The target was a pilus assembly protein from Microbacterium paludicola, possibly a single domain of it. The binding site spanned an acidic loop, the helices on either side and a neighbouring strand, and the binder was an antibody Fv. Nothing here was made or assayed: all structures and effects on binding were computed.

Target sequence: MFFLVVLTILQAAVYLHGYNLAQAAAAVAVEETRLYDGGTGDGYAAASSTAAKSGGMLNNISVNVSRSATQVSATVTGDVPLLVPGMNLTVTGTASGPVERWVD

Starting antibody: VH: QVQLVESGPALVKPTQTLTLTCSFSGFSLSTSRFAASWIRQPPGKALEWLALIFVHGVESYSSSLKTRLTISKDTSKSQVVLTMTNMDPVDTATYYCARRFNGGGGSDGGFDLWGRGTLVTVSS VL: QPVLTQPPSASGTPGQRVTISCSGSSSDFGKYDVSWYQQVPGTAPKLLIYGNDKRPSGVPDRFSGSKSATSASLAISGLQSEDEADYYCAAAYGGRGYYYVFGGGTKLTVL

This is the structural model for those sequences.
């Protein structure tokens, strides 16, 4: 009973940390790609670098960045370690935002 | 003054590993706006993209060749290195080093700077 | 992997306008930028068009590009004998990873 509760709390903390990392990576991809002088390759590189932080906390990282004339979107997925052997949990970070315009 | 120069062996035997070096001058791969790429062209055939490396060290490879390719950079030497394993006569081509830039205006650019290429012959 | 299809050849006479097409095989082709390259035989390729329709400095304005959801086009107006070369399209895909694909090339002959 006691050990299962502790493992559950630790697993929740690991999941939240992985989710925050994936979400941060998606946000960075959008910020780089939405810039007036940014492109999807720049967003991909920034998100890939960000998602790899924390000593490889996330495994099997997948980064998708797209840009239309008005919108940028990004999706970052990765697996966090399970404290219970035999499975991995997948986290997904998403972000979107408008393409930056230089007006006035 | 801005240039890319490819170097490596002109002749490789089948099954050997090819190592090509791209030396660049007049610009830095330490900015997030540039990346280095390798593209090849068999004699009389189309261009084929091989690999790309960003300033952050993020790598990307052609899906058909990814098991045979490794790209790396040495920023201190202004060099990018391509390694291709298990060479075959069909890999005979001119190998180009190229710079990718981001294009500005919300677009992906292209390869705005190319080396002169180096011919690599794989003979049986 | 997506494929970019170009006609193997095209021709025109001096002063004419010629277009070269580049068709994408994937349904998401319209999301990604196309670039165009000129290659005079025996030399390295040269960038003509990036971002579908933008010219780098030093490229004459008689070269122009356009893009639709399924295809891209390079147009050369005021055709000159020095335009005889091979032309390649390329697209930067970012939907799953990041990678480039080149078209098969088009040999332009100036008659």
């Amino acid at each position: 009973m006691f050990f299962l509760v502790v493992l559950t709390i630790l697993q929740a903390a690991v999941y939240l940390h992985g989710y925050n990392l994936a979400q941060a990576a998606a946000a960075v991809a959008v910020e780089e790609t939405r810039l007036y002088d940014g492109g999807t390759g720049d967003g991909y590189a920034a998100a890939s670098s960000t998602a790899a932080k924390s000593g490889g906390m996330l495994n099997n990282i997948s980064v998708n960045v797209s840009r239309s004339a008005t919108q940028v979107s990004a999706t970052v997925t990765g697996d966090v370690p399970l404290l219970v052997p035999g499975m991995n949990l997948t986290v997904t970070g998403t972000a979107s935002g408008p393409v930056e315009r230089w007006v006035d | 003054q801005v240039q890319l120069v490819e170097s490596g062996p002109a002749l490789v035997k089948p099954t050997q590993t090819l190592t090509l070096t791209c030396s660049f001058s007049g610009f830095s791969l330490s900015t997030s706006r540039f990346a280095a790429s390798w593209i090849r062209q068999p004699p009389g055939k189309a261009l084929e993209w091989l690999a790309l490396i960003f300033v952050h060290g993020v790598e990307s490879y052609s899906s058909s060749l990814k098991t045979r390719l490794t790209i790396s950079k040495d920023t201190s030497k202004s060099q990018v290195v391509l390694t291709m394993t298990n060479m075959d006569p069909v890999d005979t081509a001119t190998y180009y080093c190229a710079r990718r830039f981001n294009g500005g205006g919300g677009s992906d650019g292209g390869f705005d700077l190319w080396g002169r290429g180096t011919l690599v012959t794989v003979s049986s | 992997q997506p494929v970019l299809t170009q006609p193997p050849s095209a021709s025109g006479t001096p002063g004419q306008r010629v277009t070269i097409s580049c068709s994408g095989s994937s349904s998401d082709f319209g999301k990604y930028d196309v670039s165009w390259y000129q290659q005079v035989p025996g030399t390295a390729p040269k960038l003509l068009i990036y971002g579908n329709d933008k010219r780098p400095s030093g490229v004459p304005d008689r070269f122009s590009g356009s893009k639709s959801a399924t295809s891209a086009s390079l147009a050369i107006s005021g055709l000159q004998s020095e335009d005889e070369a091979d032309y390649y399209c390329a697209a930067a895909y970012g939907g799953r990873g990041y990678y480039y694909v080149f078209g098969g090339g088009t040999k332009l002959t100036v008659l």

Numbering runs sequentially along each chain. Antibody residues are marked heavy or light, and unmarked residues belong to the target.

In the starting model, heavy Arg33 and heavy Arg100 formed salt bridges to the acidic patch of Asp37 and Asp42. Heavy Phe54, heavy Val58 and light Tyr98 covered the helix face from Gly41 to Ser48, while the heavy CDR3 loop hydrogen-bonded to the stretch from Tyr36 to Asp42. Each round was compared with the reference, the best design up to that point.

The first round put valine in place of heavy Arg33 and aspartate in place of heavy Gly105, and predicted affinity fell sharply. The arginine had paired with Asp37 and Asp42, and the glycine backbone had bonded to Tyr36. The variant could not be placed reliably, but removing a positive charge and adding a negative one plausibly suited this acidic surface poorly.

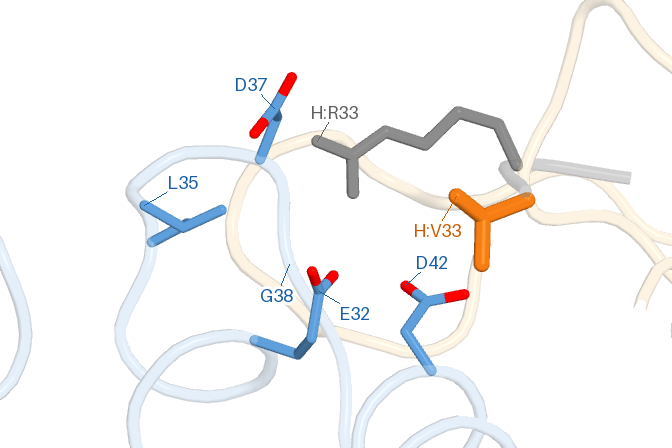
Valine in place of heavy Arg33, overlaid on the earlier pose near Asp37 and Asp42, with the old side chain gray, the new one orange and target residues blue. The close-ups each come from a single predicted structure, whose polar contacts are dashed; some don't hold up in repeat predictions, and the text doesn't count them.

With lysine in place of heavy Arg33 and glycine in place of light Tyr98, predicted affinity fell, and the pose was again uncertain. Lysine kept the charge but lacked arginine's broad hydrogen-bonding head, while glycine left no ring to lie against Gly41 and Tyr44. Either loss could have been responsible.

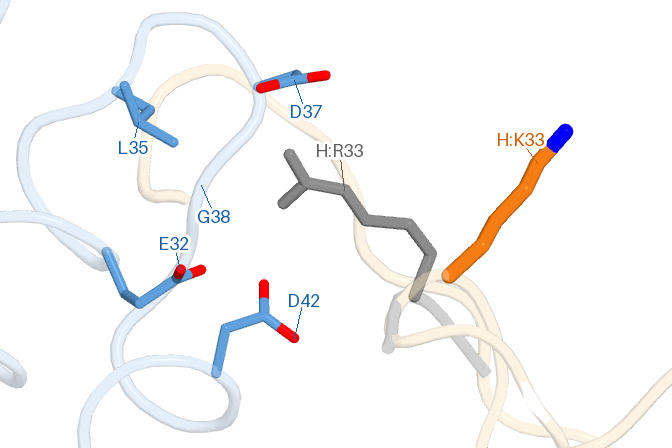
Lysine in place of heavy Arg33, overlaid on the earlier pose near Glu32, Asp37 and Asp42.

Asparagine in place of heavy Ser32, together with valine in place of light Tyr98, brought a steep fall in predicted affinity. No dependable pose emerged. The serine had only grazed Asp42, so suspicion rested more on the loss of the tyrosine, whose flat surface a short, branched side chain could hardly reproduce.

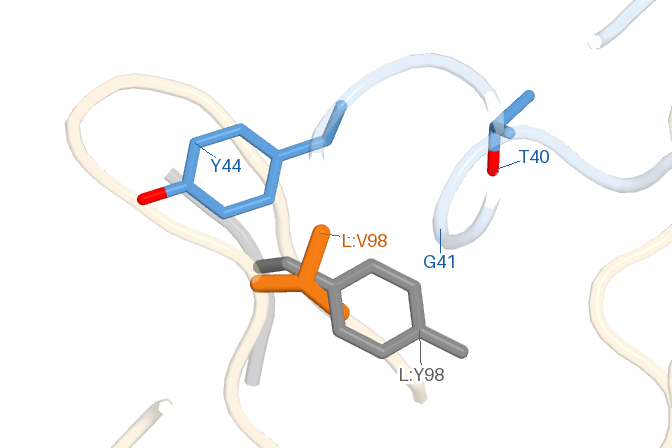
Valine in place of light Tyr98, with Thr40, Gly41 and Tyr44.

Valine in place of light Tyr98 was next combined with alanine in place of heavy Gly106. Predicted affinity fell far below the reference, with no settled pose. The glycine backbone had bonded to Tyr36 and Arg67, and a methyl group might have disturbed that fit, although the missing tyrosine was common to this round and the previous two.

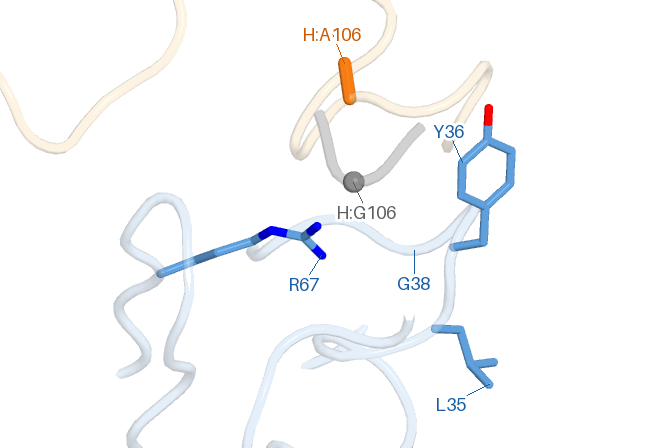
Alanine in place of heavy Gly106, overlaid on the earlier pose near Tyr36 and Arg67.

Proline in place of heavy Gly104 and phenylalanine in place of light Gly94 raised predicted affinity, and this design became the reference. Light Gly94 had merely brushed Asn64, whereas the new ring packed against Thr40 and Tyr44, apparently filling unused space between helix and strand. The proline made no lasting contact, but may have stiffened its loop. Elsewhere, heavy His56 gained a hydrogen bond to Glu32.

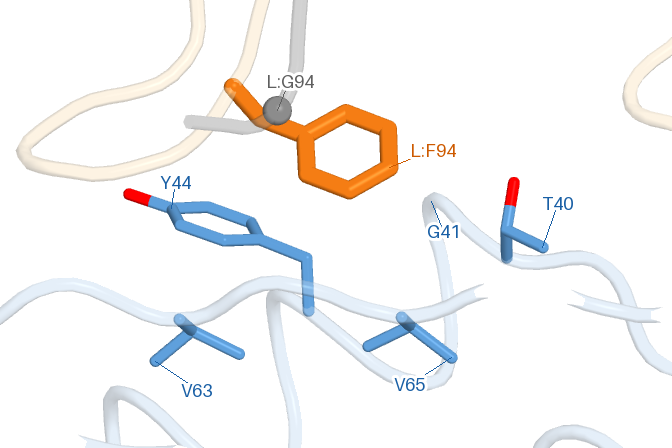
Phenylalanine in place of light Gly94, with Thr40, Tyr44, Val63 and Val65.

Alanine in place of heavy Val55 and threonine in place of heavy Gly106 left predicted affinity about level, and neither was kept. Heavy position 55 stayed clear of the target. The threonine made backbone hydrogen bonds with Thr40 and Gly41, where the glycine had by now been only loosely in touch. However, heavy Arg33 and heavy His56 lost their links to Glu32, perhaps cancelling the gain.

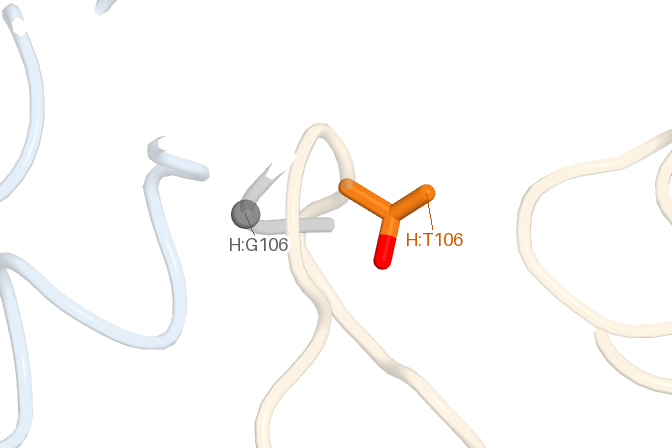
Threonine in place of heavy Gly106, with no target residue near enough to be drawn.

The next round introduced glutamate in place of heavy Thr31 and tryptophan in place of light Tyr100. Predicted affinity rose, and both were carried forward. Neither position held a steady contact before or after, so the contacts offered no direct explanation. The interface shifted nonetheless: heavy Gly106 bonded to Thr40, and heavy Arg33 exchanged its salt bridge to Asp42 for packing.

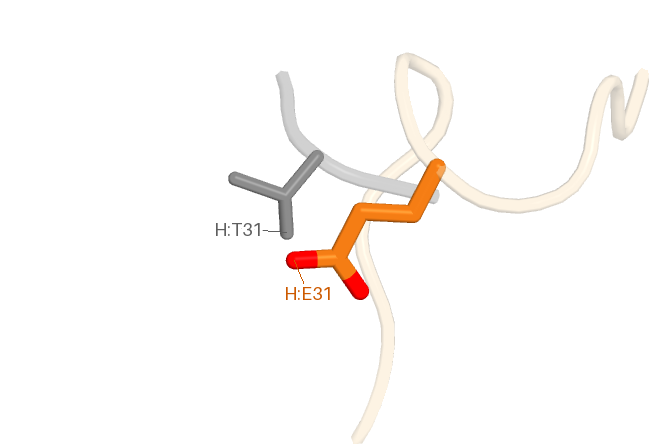
Glutamate in place of heavy Thr31, with no target residue within drawing distance.

Tyrosine in place of heavy Phe54 and leucine in place of light Phe94 sent predicted affinity down steeply. The heavy-chain ring had rested on Gly41, Asp42 and Ala45, and the light-chain ring on Thr40 and Tyr44. Without a reliable pose, the cost of an added hydroxyl could not be separated from that of a lost aromatic face.

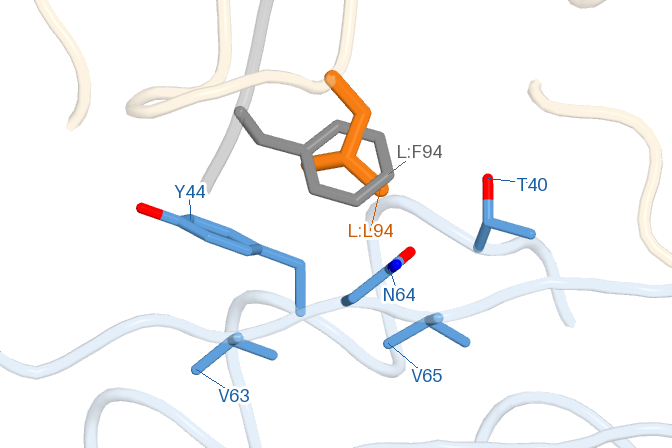
Leucine in place of light Phe94, with Thr40, Tyr44 and Val63 to Val65.

With isoleucine in place of heavy Gly106 and threonine in place of light Phe94, the fall in predicted affinity was large. The threonine still touched Tyr44 and bonded to the backbone of Val63 and Val65, but no longer covered Thr40. The isoleucine backbone bonded to Arg67 instead of Thr40, and heavy Arg33 lost its salt bridges to Glu32 and Asp37. The new hydrogen bonds seemed a poor exchange for packing and charge pairing.

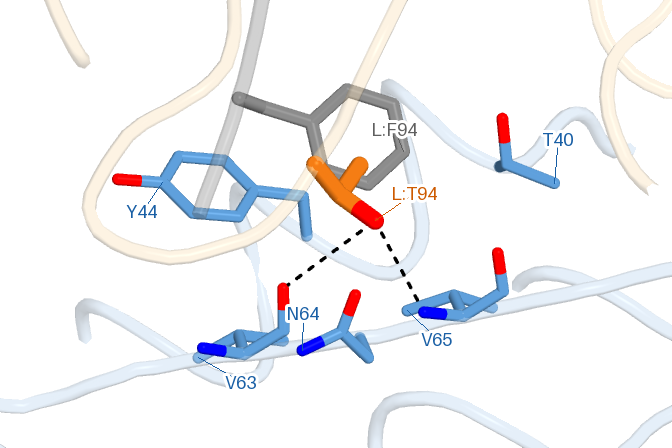
Threonine in place of light Phe94, with Thr40, Tyr44, Val63 and Val65.

Tyrosine in place of heavy Arg33 and serine in place of light Gly97 lowered predicted affinity. The tyrosine hydrogen-bonded to Glu32 and lay against Leu35 and Asp42, but a neutral ring could not replace the salt bridges to Glu32 and Asp37. That was the likelier cause, since the serine, like the glycine, only skimmed Tyr44.

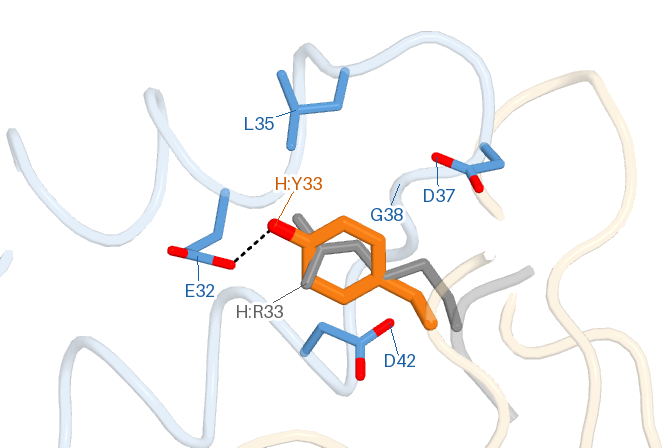
Tyrosine in place of heavy Arg33, with Glu32, Leu35, Asp37 and Asp42.

Proline in place of light Arg96 and asparagine in place of light Gly97 produced a marked fall in predicted affinity. The arginine's packing on Asn60 disappeared, the proline scarcely reached Tyr44, and the asparagine made no stable contact. Heavy Gly106 also let go of Thr40. Adding a proline while removing a glycine may have reshaped the light CDR3 loop.

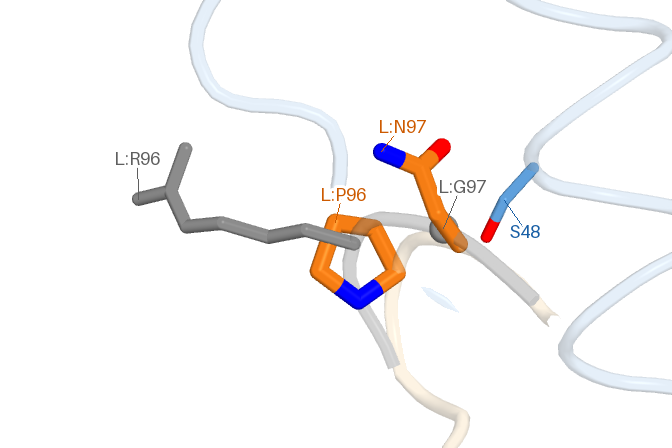
Proline in place of light Arg96 and asparagine in place of light Gly97, with Ser48.

When the same loop received valine in place of light Gly95 and arginine in place of light Gly97, predicted affinity fell heavily. The variant had no trustworthy pose. Light Gly95 had made a backbone hydrogen bond with Val63, a close approach to the strand that a branched side chain might have obstructed.

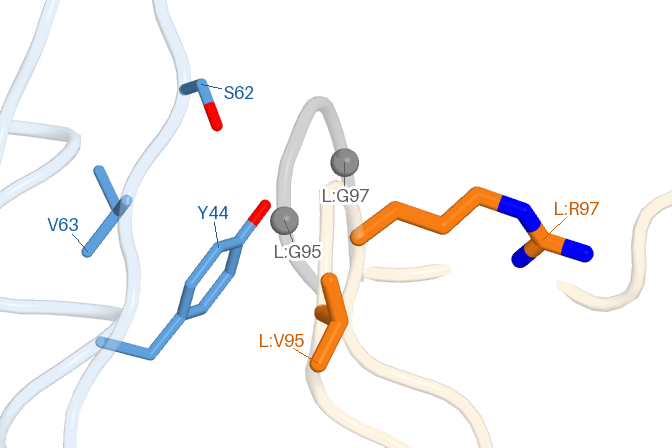
Valine in place of light Gly95 and arginine in place of light Gly97, with Tyr44, Ser62 and Val63.

Asparagine in place of heavy His56 and glutamate in place of light Arg96 made little difference to predicted affinity, so the reference stood. The histidine had been only marginally in contact with Glu32, whereas the asparagine bonded to the Ala45 backbone, and heavy Phe54 and heavy Val58 packed more widely on the helix. The glutamate lost touch with Asn60, and heavy Gly106 with Thr40, so gains and losses may have balanced.

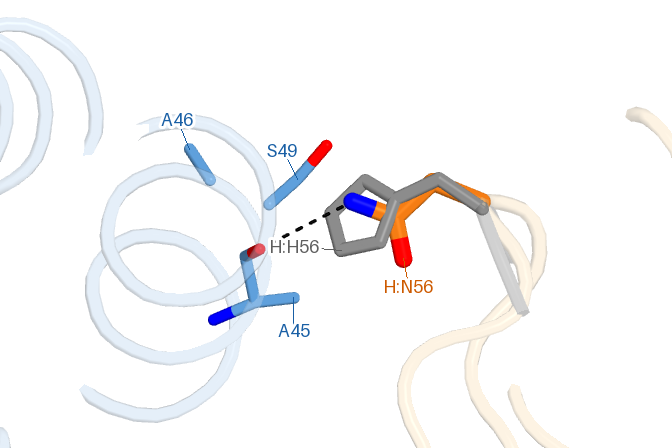
Asparagine in place of heavy His56, with Ala45, Ala46 and Ser49.

Two conservative mutations, isoleucine in place of heavy Val55 and lysine in place of light Arg96, reduced predicted affinity. The isoleucine remained off the target, and the lysine lay against Ser62 rather than Asn60. Light Tyr98 lost a backbone hydrogen bond to Tyr44, but other contacts appeared, and no clear cause emerged.

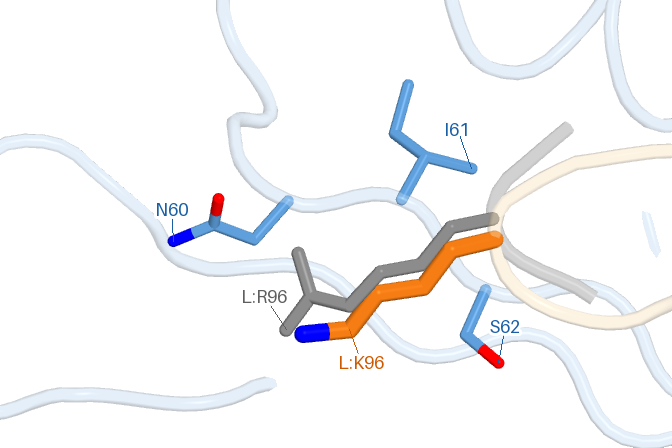
Lysine in place of light Arg96, with Asn60, Ile61 and Ser62.

With tryptophan in place of heavy Val58 and asparagine in place of light Arg96, predicted affinity fell. The indole extended the valine's contact with Ala45 to Ala46 and Ser49, while the asparagine left Asn60 and barely reached Tyr44. Heavy Arg33 lost its salt bridges, suggesting that the extra bulk may have displaced the antibody from the acidic patch.

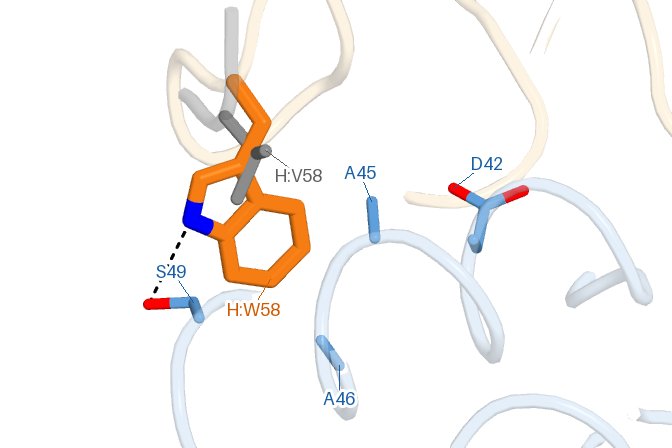
Tryptophan in place of heavy Val58, with Ala45, Ala46 and Ser49.

Methionine in place of heavy Arg100 and leucine in place of light Phe94 drove predicted affinity far down. The uncharged methionine gave up the salt bridge to Asp42 and found no other partner, and heavy Asn102 lost its bond to the Asp37 backbone. The leucine packed on Tyr44, Asn64 and Val65 but not Thr40. Both mutations plausibly contributed.

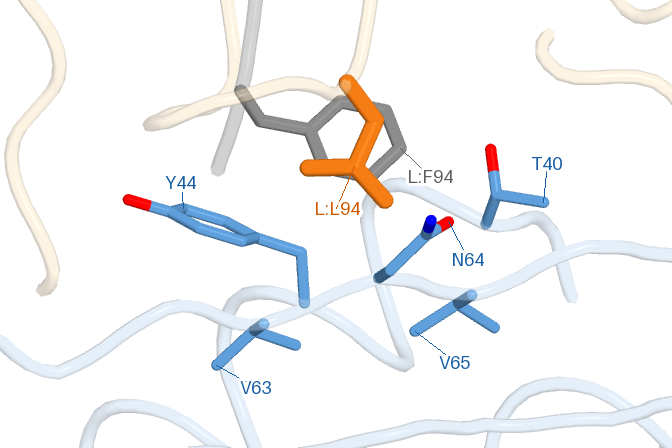
Leucine in place of light Phe94, with Thr40, Tyr44, Asn64 and Val65.

Arginine in place of heavy Ser32 was then paired with asparagine in place of heavy His56. Predicted affinity rose, making this the new reference. Where the serine had hardly touched Asp37, the arginine formed salt bridges to it and to Glu32, and heavy Arg33 regained its bridge to Asp42. The asparagine again bonded to the Ala45 backbone. Its earlier appearance in a neutral round pointed toward the added charge as the main benefit, though neither mutation was tried alone.

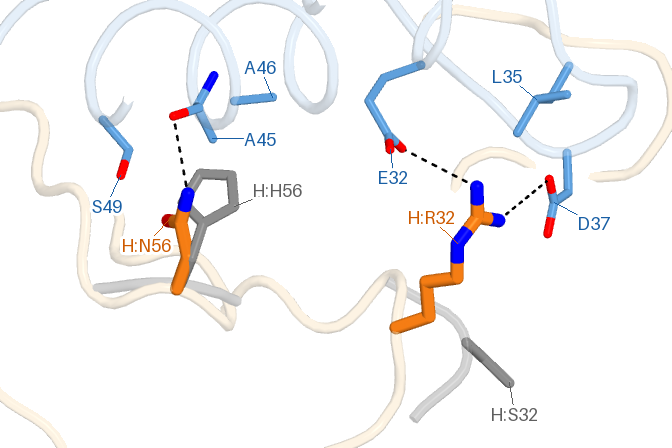
Arginine in place of heavy Ser32 and asparagine in place of heavy His56, with Glu32, Asp37 and Ala45.

Tyrosine in place of both heavy Phe54 and light Phe94 caused a large fall in predicted affinity. Heavy Tyr54 gained a hydrogen bond to the Gly41 backbone, and light Tyr94 shifted toward Ser66, away from Asn64. Both lost their packing on Tyr44, as though accommodating the hydroxyls had moved the rings out of position.

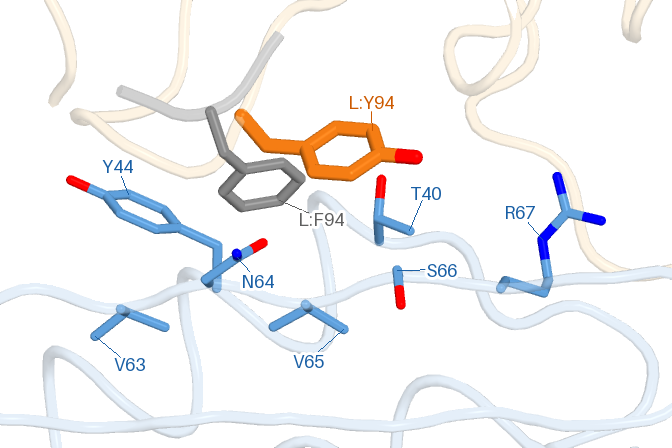
Tyrosine in place of light Phe94, with Thr40, Tyr44, Val65 and Ser66.

The best design overall came from the seventeenth round. It carried heavy Glu31, Arg32, Asn56 and Pro104 with light Phe94 and Trp100. Its interface was modelled with confidence, and its predicted affinity stood far above that of the start.

Final antibody: VH: QVQLVESGPALVKPTQTLTLTCSFSGFSLSERRFAASWIRQPPGKALEWLALIFVNGVESYSSSLKTRLTISKDTSKSQVVLTMTNMDPVDTATYYCARRFNGPGGSDGGFDLWGRGTLVTVSS VL: QPVLTQPPSASGTPGQRVTISCSGSSSDFGKYDVSWYQQVPGTAPKLLIYGNDKRPSGVPDRFSGSKSATSASLAISGLQSEDEADYYCAAAYFGRGYYWVFGGGTKLTVL

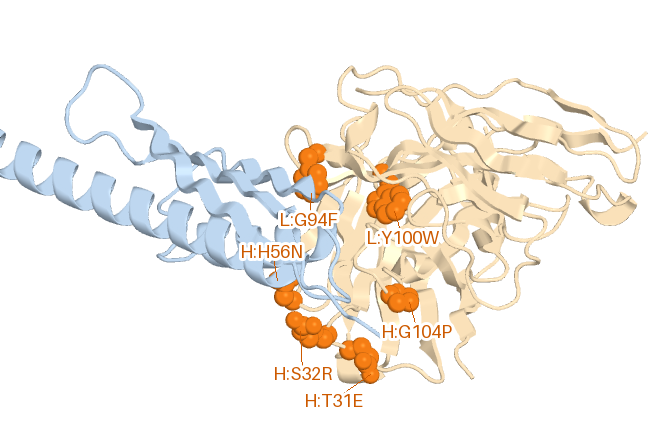
The final complex, with the target pale blue, the antibody pale orange and side chains differing from the start as orange spheres.

Because mutations came in pairs, the lessons for single positions remained inferences. The predictions favored arginine at heavy positions 32, 33 and 100, facing Glu32, Asp37 and Asp42. On the helix and adjoining strand they favored aromatic packing around Tyr44, from phenylalanine at heavy 54 and light 94 and tyrosine at light 98, with compact valine at heavy 58 and asparagine at heavy 56 beside Ala45. The heavy CDR3 loop supplied hydrogen bonds through heavy Asn102, Gly105, Gly106 and Asp108, while heavy Pro104 came to rest on Tyr36. The changes to avoid were replacing the arginines at the acidic patch, shrinking the aromatic rings, adding hydroxyls to the phenylalanines, and putting larger side chains at heavy 58 or at the glycines of light 95 and 97.